Designing an antibody Fv against Dictyostelium Tim50

An asparagine near the start of a helix, flanked by a glutamine and a lysine, marks the surface considered here on Tim50, a subunit of the mitochondrial import inner membrane translocase of Dictyostelium discoideum.

Target sequence: PGGKKYTLVIDIDALTEITKTSKYPTLYKRAGLDFFLDHLRKDYEIYLYFNGNIPQNKYEQLQFKIDTNGKYFTGLLYPETGIKERNQFSKKIEMLDRDPSKVIFIDAASPYDHPNVINIGKFKSNSKDKLLIELLPVLESF

Starting Fv: VH: EVQLVESGGGLVQPGGSLRLSCAASGFTFSSYSMNWVRQAPGKGLEWVSYISSSGSYIYYADSVKGRFTISRDNAKNSLSLQMNSLRDEDTAVYYCARETWEYDSYGMDVWGQGTTVTVSS VL: DIQMTQSPSSVSASVGDRVTITCRASQGISSWLAWYQQKPGKAPKFLIYAASSLQSGVPSRFSGSGSGTDFTLTISSLQPEDFATYYCQQAHSFPYTFGGGTKVEIK

Structure prediction before any mutation:
Amino acid sequence: PGGKKYTLVIDIDALTEITKTSKYPTLYKRAGLDFFLDHLRKDYEIYLYFNGNIPQNKYEQLQFKIDTNGKYFTGLLYPETGIKERNQFSKKIEMLDRDPSKVIFIDAASPYDHPNVINIGKFKSNSKDKLLIELLPVLESF
Amino acid sequence: EVQLVESGGGLVQPGGSLRLSCAASGFTFSSYSMNWVRQAPGKGLEWVSYISSSGSYIYYADSVKGRFTISRDNAKNSLSLQMNSLRDEDTAVYYCARETWEYDSYGMDVWGQGTTVTVSS
Amino acid sequence: DIQMTQSPSSVSASVGDRVTITCRASQGISSWLAWYQQKPGKAPKFLIYAASSLQSGVPSRFSGSGSGTDFTLTISSLQPEDFATYYCQQAHSFPYTFGGGTKVEIK
């Protein structure tokens, strides 16, 4: 909706890590995160996905820390409490009510049963990887 | 010493209003989300409201939504609960409680001693 | 809303007894469950977070377990200071909800 051709669903664990390397918890962003999101929001609806390991009282706080001005994310996705799932990824895609061939999931965990899943692994704050930037040409080729 | 001290409780008629205050000391108040929790005489605990550390995210129990307003003043280390249109069932001890921040830690780790609100004709 | 069902509502026990309290969520809450102890006239005291992690200063006779919907609090050897009411609370989704409480009484 909104005239954009494709939808991007991104697991928050692919983008950030919260660590306690000091007295206070610190949120770290994967290298190139702001550039990545700003670049893609022009052609993609972007949803931030919470995978159930993070309590709901943290969702809006974390979304705000990643997207302070509310310009990147179209919305948030998360599993409903209490839903048993053989294939959690497939259920999340159905909740969007979108053509599955036009939804791309950037995953931090094990592959899901979806044709457009790109697994870049969980971000660890001591990593200097450039996976988000390297992914841009792939996502822009669609 | 980390402390929370509630005040502002008292006797009020149905339909009346009260403002509860919670004074925080011994920690960086502006870094923590806060809650109000109440306990009616002889009953269990009931969560009332939550406010995030910046004040940008606020949630209420359905039983108080539209009647109660939570707020905070981070410059004064103060949490408040404005209670309007009070009912008999709002009679309780009201506690302010600090939300833990730790990534793996969930719950309310510091509580005040409570302030009593009695709603009676 | 997630309902928290706590049982038993009360238990009579002697010093030295093993006491087990259960808490069931109406929906999965992963491990986002806390336990509190409350003595008459006092504010609740935070005991256990993340279902099984003891808060600093809590005696090791207290333990918690469970994930998903079924949780337990165990006191391995009841002490005189443990006679109190215990509450579970889910911290996964708003509105936060508490169990109905379990009063542990001297036999």

Every complex here is a computed model, and every effect on binding is estimated from its interface rather than measured. Binder residues are labelled HC (heavy chain) or LC (light chain), and numbering is sequential along each chain. Each round modifies the template, the best design so far. The starting Fv has no reliable placement on the target.

1. What does HC Trp101Val + LC Ser30Tyr + LC His92Asn do? These positions lie in CDR-H3, CDR-L1 and CDR-L3, with no assignable contacts. Result: The variant is just as poor a predicted binder and is dropped. Its placement is too uncertain to interpret.

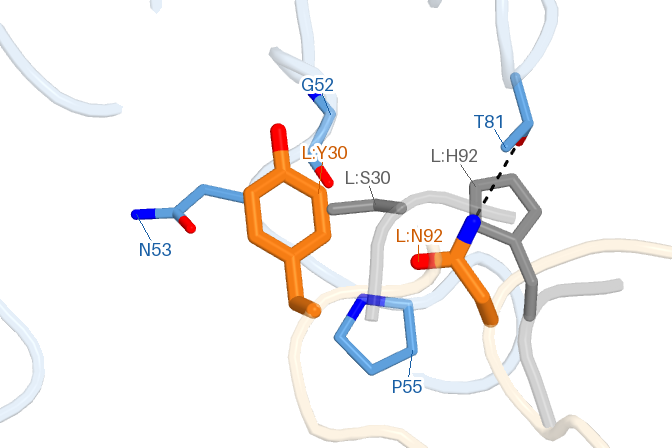
LC His92Asn + LC Ser30Tyr near target Gly52, Asn53, Pro55 and Thr81, with old side chains gray, new ones orange and target residues blue. In every panel, a dashed line is a polar contact in that particular model; the text goes by what most predictions agree on, which may be fewer bonds.

2. What about HC Ser33Asn + HC Trp101Val + LC His92Asn, which includes a CDR-H1 position whose contacts are likewise unknown? Result: Predicted binding is equally poor, and the Fv still finds no dependable position. This variant nevertheless becomes the template.

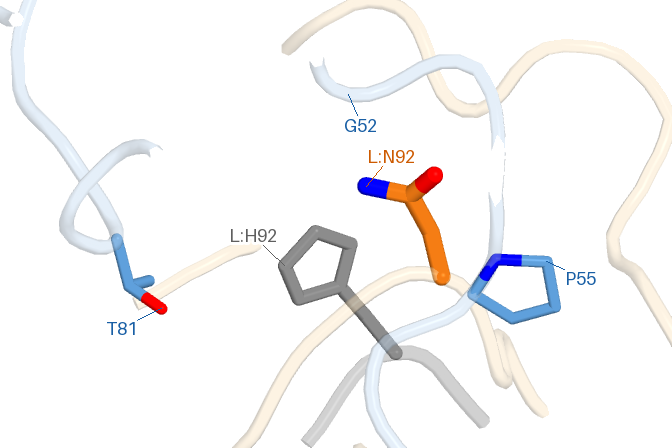
LC His92Asn near target Gly52, Pro55 and Thr81.

3. How does LC Phe94Asn fare, exchanging a CDR-L3 ring with no established partner for a small amide? Result: It scores about level with the template, which stays. Without a trustworthy placement, this says little about either side chain.

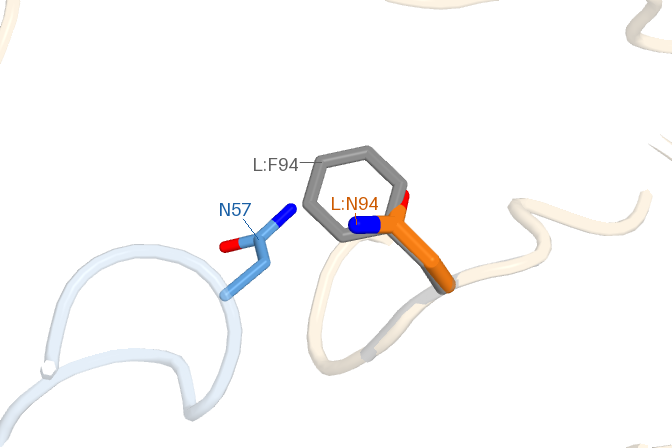
LC Phe94Asn beside target Asn57, with the old binder laid onto the new pose.

4. What follows from HC Ser33 returning in HC Asn33Ser + HC Gly55Ser + HC Val101Tyr, one replacement per heavy-chain CDR, all without defined contacts? Result: The design remains an equally poor predicted binder with no settled orientation, and nothing is kept.

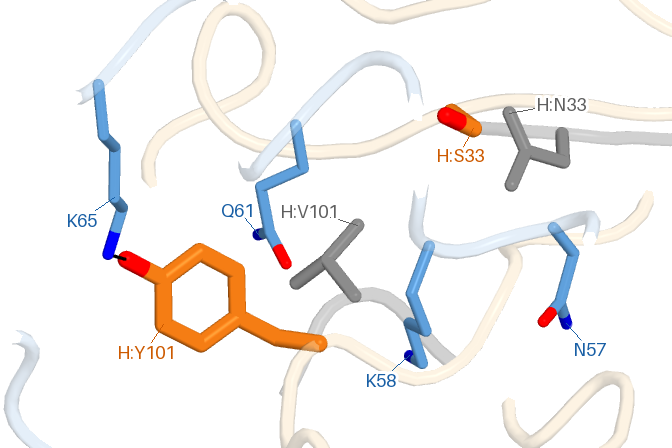
HC Val101Tyr + HC Asn33Ser near target Asn57, Lys58, Gln61 and Lys65.

5. What happens with HC Tyr106Trp + LC Ser93Arg, which enlarges two residues of undetermined contacts in CDR-H3 and CDR-L3? Result: This is a far better predicted binder and becomes the template. HC Trp106 rests against target Asn57, while LC Arg93 hydrogen-bonds to the backbone of target Ile54 and lies along Gln56. Arginine's reach and tryptophan's broad face may together locate the Fv at the start of the helix, though neither replacement is tested alone here.

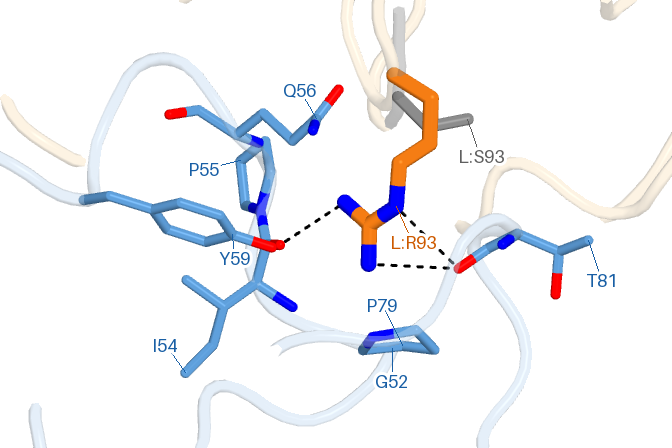
LC Ser93Arg among target Ile54, Pro55, Gln56 and Tyr59.

6. How does HC Asn33Ser + HC Ser54Tyr + HC Trp106Tyr compare? In the template, HC Asn33 grazes target Asn57 and Glu60, HC Ser54 in CDR-H2 hydrogen-bonds to Glu60, and HC Trp106 leans on Asn57. Result: It is probably a poorer predicted binder and is set aside. The Fv shifts, bringing HC Tyr106 to target Lys20 and leaving HC Tyr54 without a steady partner. CDR-H2 loses hydrogen bonds to target Glu60 and Gln63, perhaps because tyrosine cannot put its hydroxyl where serine does.

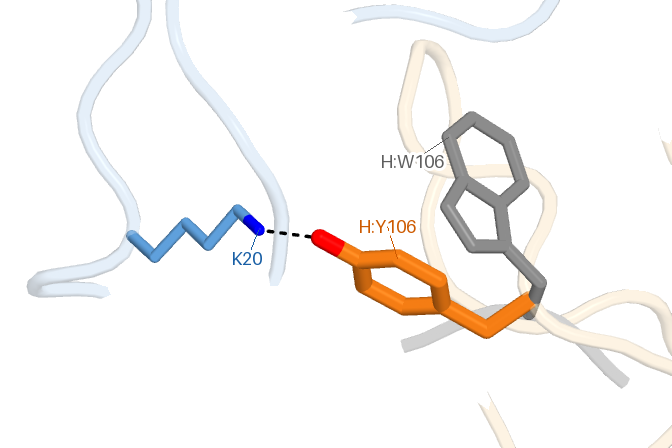
HC Trp106Tyr beside target Lys20, with the old binder laid onto the new pose.

7. What comes of HC Ser52Asn + HC Val101His + LC Arg93Leu + LC Phe94Asn + LC Tyr96Phe? HC Ser52, LC Arg93 and LC Tyr96 hydrogen-bond to target Glu60, Ile54 and Asn57, respectively. HC Val101 brushes target Lys58 and Gln61, and LC Phe94 covers Gln56 and Asn57. Result: The variant probably scores below the template, which is retained. All three hydrogen bonds disappear as the Fv moves, with HC Asn52 turning to target Gln61, HC His101 meeting Pro25 and LC Asn94 bonding to Asn57. Removing several polar anchors together may release the original orientation.

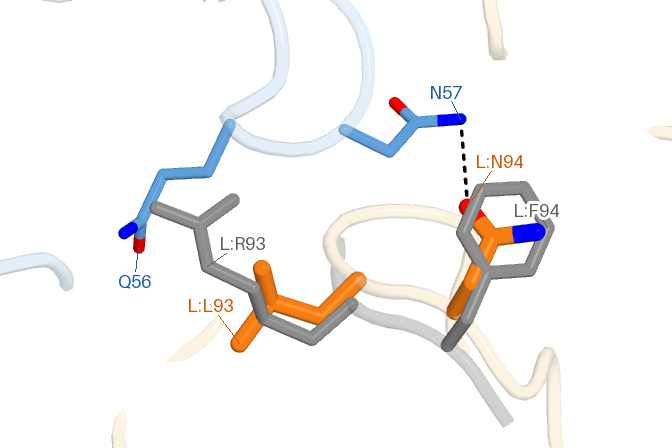
LC Arg93Leu + LC Phe94Asn at target Gln56 and Asn57, with the old binder laid onto the new pose.

8. What is the effect of HC Val101Ile + HC Glu102Asp + HC Tyr103Trp + HC Trp106Tyr + LC Ser30Tyr? HC Val101 skims target Lys58 and Gln61, the HC Glu102 backbone bonds to Lys58, and HC Tyr103 sits on Ile18, Pro25, Lys58 and Leu62. HC Trp106 contacts target Asn57, and LC Ser30 has no regular partner. Result: The design is predicted to bind slightly more tightly and is carried forward. HC Asp102 forms a salt bridge with target Lys23, HC Trp103 extends to Lys20, and LC Tyr30 lies over Gly52 and Asn53, bonding to the Gly52 backbone. These gains may be partly offset as HC Tyr106 loosens from target Asn57 and HC Asp104 loses its salt bridge to Lys20.

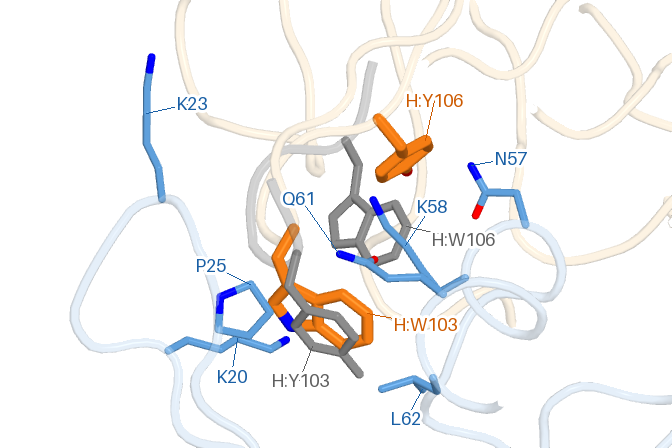
HC Tyr103Trp + HC Trp106Tyr near target Lys20, Pro25, Asn57, Lys58 and Leu62.

9. Where does HC Ser54Asn + HC Trp103Val + LC Gln27Trp + LC Asn92Leu + LC Phe94Asn land? HC Ser54 bonds to target Glu60, HC Trp103 covers the patch around Ile18 and Leu62, and LC Gln27 grazes Thr81. LC Asn92 and LC Phe94 hold target Gln56 through their backbones, with the ring against Gln56 and Asn57. Result: It scores below the template and is discarded. HC Asn54 still bonds to target Glu60, LC Trp27 meets Thr81 and Gly82, and both backbone bonds to Gln56 survive. However, HC Val103 leaves target Ile18 and Leu62, and LC Asn94 leaves Asn57, suggesting that the lost aromatic packing outweighs the new contacts.

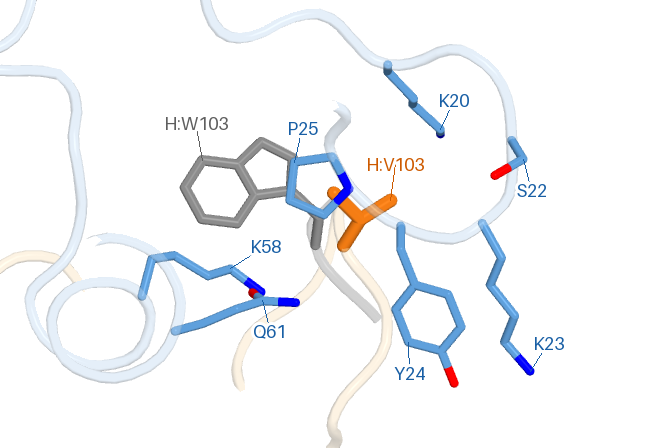
HC Trp103Val near target Lys20, Lys23, Tyr24, Pro25 and Lys58.

10. What does HC Asn33Ser + HC Met108Phe + HC Val110Tyr do? HC Asn33 lightly contacts target Asn57 and Glu60, while the two CDR-H3 residues have no lasting target contact. Result: Binding is predicted to be slightly weaker, so the template stands. None of the new residues engages the target, and HC Tyr50 loses its packing against target Asn57, possibly an indirect effect of altered loop support.

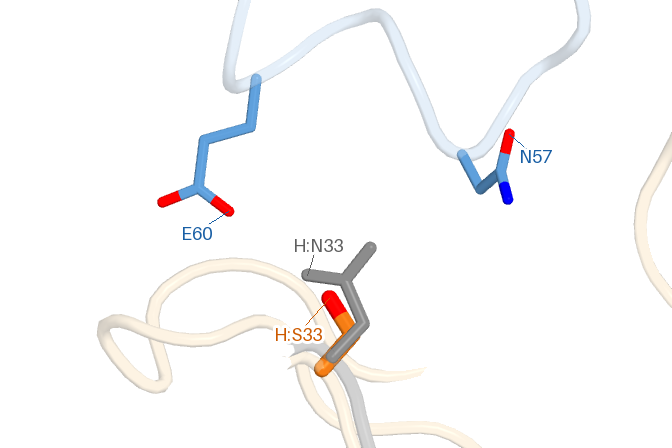
HC Asn33Ser near target Asn57 and Glu60.

11. How does HC Tyr50Trp + HC Ser53Tyr + HC Ile58Thr + HC Ile101Val + LC Leu54Arg fare? HC Tyr50 rests on target Asn57, HC Ser53 grazes Glu60 and HC Ile101 grazes Lys58; the other two make no steady contact. Result: A slightly better predicted binder emerges and becomes the template. HC Trp50 keeps the contact with target Asn57, and HC Tyr53 now lies against Glu60. More aromatic surface along the helix is a plausible reason, although five replacements share the outcome.

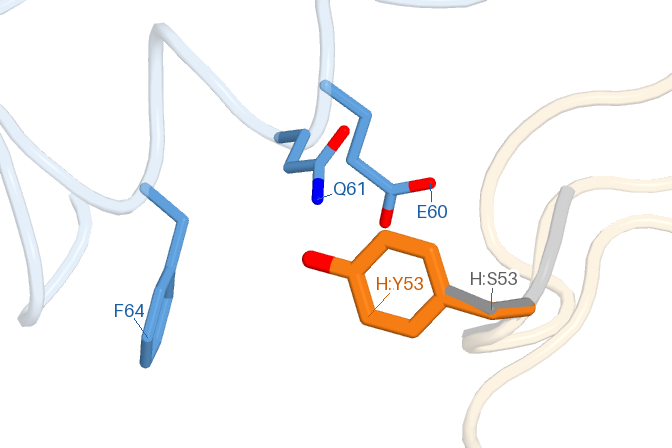
HC Ser53Tyr beside target Glu60, Gln61 and Phe64.

12. What follows from HC Val101Thr + HC Tyr106Trp + LC Arg54Leu + LC Gln89Leu + LC Ala91Tyr? HC Val101 brushes target Lys58, HC Tyr106 now lies on Pro55 and Lys58, and the LC Ala91 backbone bonds to Asn57. LC Arg54 and LC Gln89 lack target partners. Result: The variant scores above the template and replaces it. The backbones of HC Thr101 and HC Ser105 gain hydrogen bonds to target Gln61 and Lys58, respectively. LC Tyr91 keeps the bond to target Asn57, which HC Trp106 only skims. Because the new bonds use backbone atoms, a better-seated CDR-H3 may be responsible.

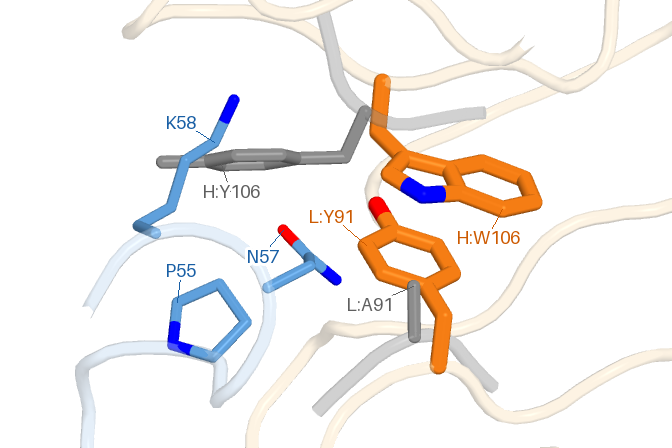
HC Tyr106Trp + LC Ala91Tyr around target Pro55, Asn57 and Lys58.

13. What about HC Asn33His + HC Trp106Tyr + LC Gly28Arg? Both HC residues make glancing contact with target Asn57, and LC Gly28 has no steady partner. Result: Predicted binding is essentially unchanged, and the template stays. HC His33 bonds to the backbone of target Asn57 while LC Tyr91 loses its bond to that residue, so the changes may cancel.

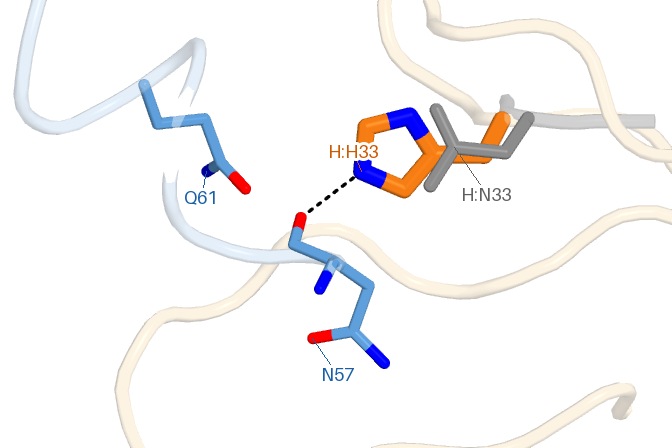
HC Asn33His near target Asn57 and Gln61.

14. What does LC Leu54Arg do alone, at a CDR-L2 position with no regular target contact? Result: It scores about the same and is not adopted. The arginine also finds no partner, which probably explains why the added charge matters so little.

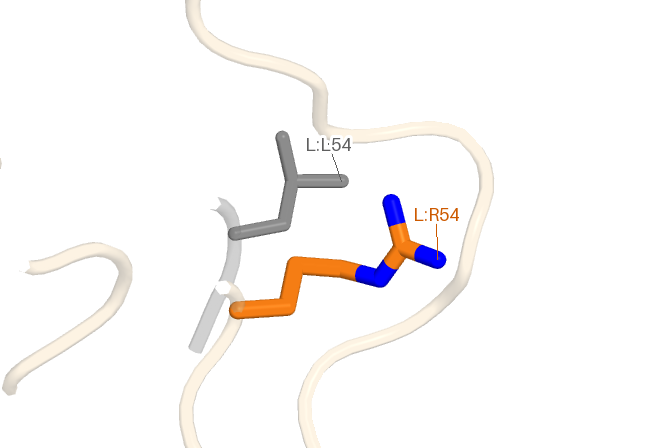
LC Leu54Arg, with no target residue close enough to be drawn.

15. How does HC Thr101Ile + HC Trp103Phe + LC Leu54Arg compare? The HC Thr101 backbone bonds to target Gln61, HC Trp103 covers Ile18, Pro25, Lys58 and Leu62, and LC Leu54 is unengaged. Result: The two designs are comparable predicted binders, and the template is kept. HC Ile101 loses the bond, while HC Phe103 retains all of that patch except target Ile18. Set beside valine in round 9, this suggests that a smaller ring can do most of tryptophan's work.

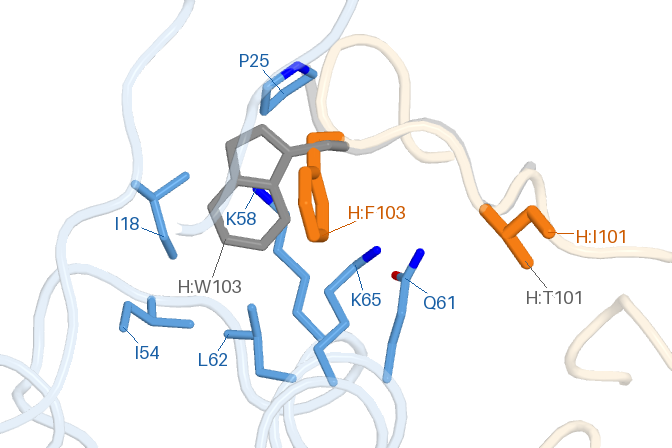
HC Trp103Phe + HC Thr101Ile near target Ile18, Pro25, Lys58, Gln61 and Leu62.

16. What happens with HC Asn33His + HC Trp106Tyr + LC Tyr96Trp? The HC residues graze target Asn57, and LC Tyr96 hydrogen-bonds to it. Result: The design is predicted to bind far more weakly and is dropped. LC Trp96 presses against target Asn57 without the hydrogen bond, the Fv shifts, and CDR-H2 loses its hold on Glu60. Since round 13 tolerates the same HC pair, the likeliest cause is the bulkier, hydroxyl-free side chain at LC 96.

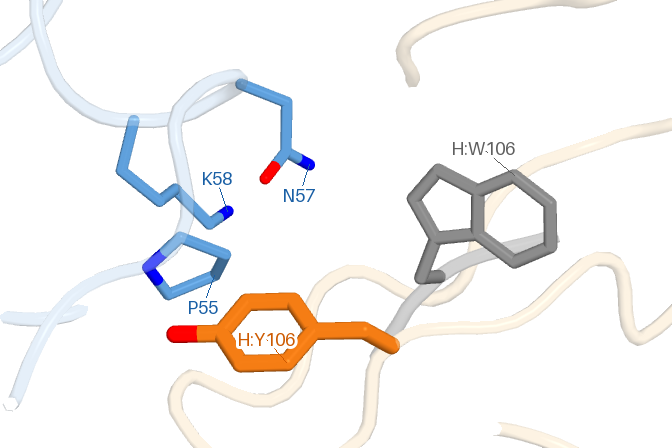
HC Trp106Tyr near target Pro55, Asn57 and Lys58.

17. What comes of HC Asn33His + HC Trp106Phe, where both old residues only brush target Asn57? Result: It scores slightly above the template and takes its place. HC His33 bonds to the backbone of target Asn57, while HC Phe106 remains a marginal contact. HC Trp103 gains a backbone bond with target Lys23 and HC Tyr57 meets Leu76, though LC Tyr91 loses its bond to Asn57. Histidine makes the same bond without net benefit in round 13, so small loop adjustments may supply the difference.

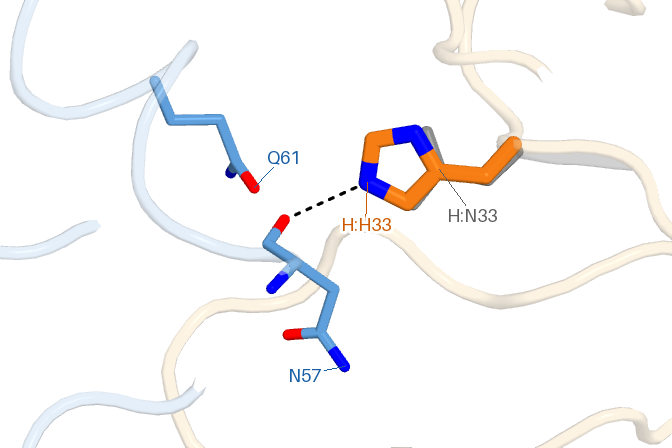
HC Asn33His beside target Asn57 and Gln61.

The round 17 design is the best overall. It is a far better predicted binder than the starting Fv, and its interface is modelled with moderate confidence.

Final Fv: VH: EVQLVESGGGLVQPGGSLRLSCAASGFTFSSYHMNWVRQAPGKGLEWVSWISYSGSYTYYADSVKGRFTISRDNAKNSLSLQMNSLRDEDTAVYYCARETTDWDSFGMDVWGQGTTVTVSS VL: DIQMTQSPSSVSASVGDRVTITCRASQGIYSWLAWYQQKPGKAPKFLIYAASSLQSGVPSRFSGSGSGTDFTLTISSLQPEDFATYYCLQYNRFPYTFGGGTKVEIK

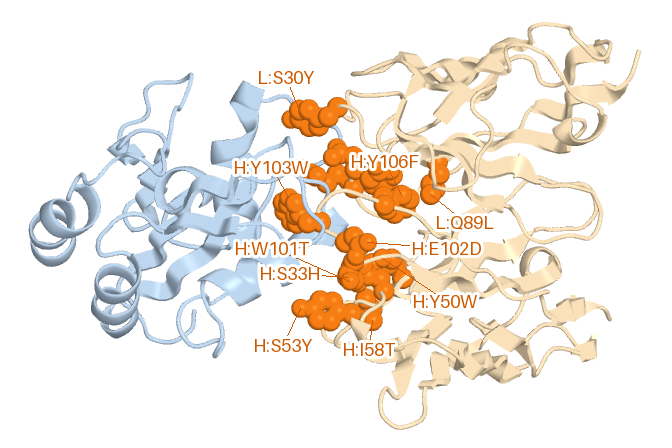
The whole final complex, with the target pale blue, the binder pale orange and side chains that differ from the start as orange spheres.

The predictions favor a binder that surrounds target Asn57 with hydrogen-bonding groups and rings: LC Tyr96 and HC His33 bond to it, while HC Trp50 and LC Phe94 flank it. Nearby, long donors at LC Arg93 and LC Tyr30 reach the backbone of target Ile54 and Gly52, and the CDR-L3 backbone holds Gln56. Further along the helix, the models favor small hydroxyl side chains at HC 52 and HC 54 for target Glu60, with tyrosines at HC 53 and HC 57 alongside. The patch around target Pro25, Lys58 and Leu62 suits an aromatic residue at HC 103, with tryptophan and phenylalanine faring similarly.

HC 106 accepts several aromatic side chains depending on context, and LC 54 makes little predicted difference. The predictions disfavor designs with tryptophan at LC 96 or valine at HC 103 and, less certainly, those that put tyrosine at HC 54 or strip the polar groups from LC 93 and LC 96. These warnings all come from combined replacements, so each remains an inference.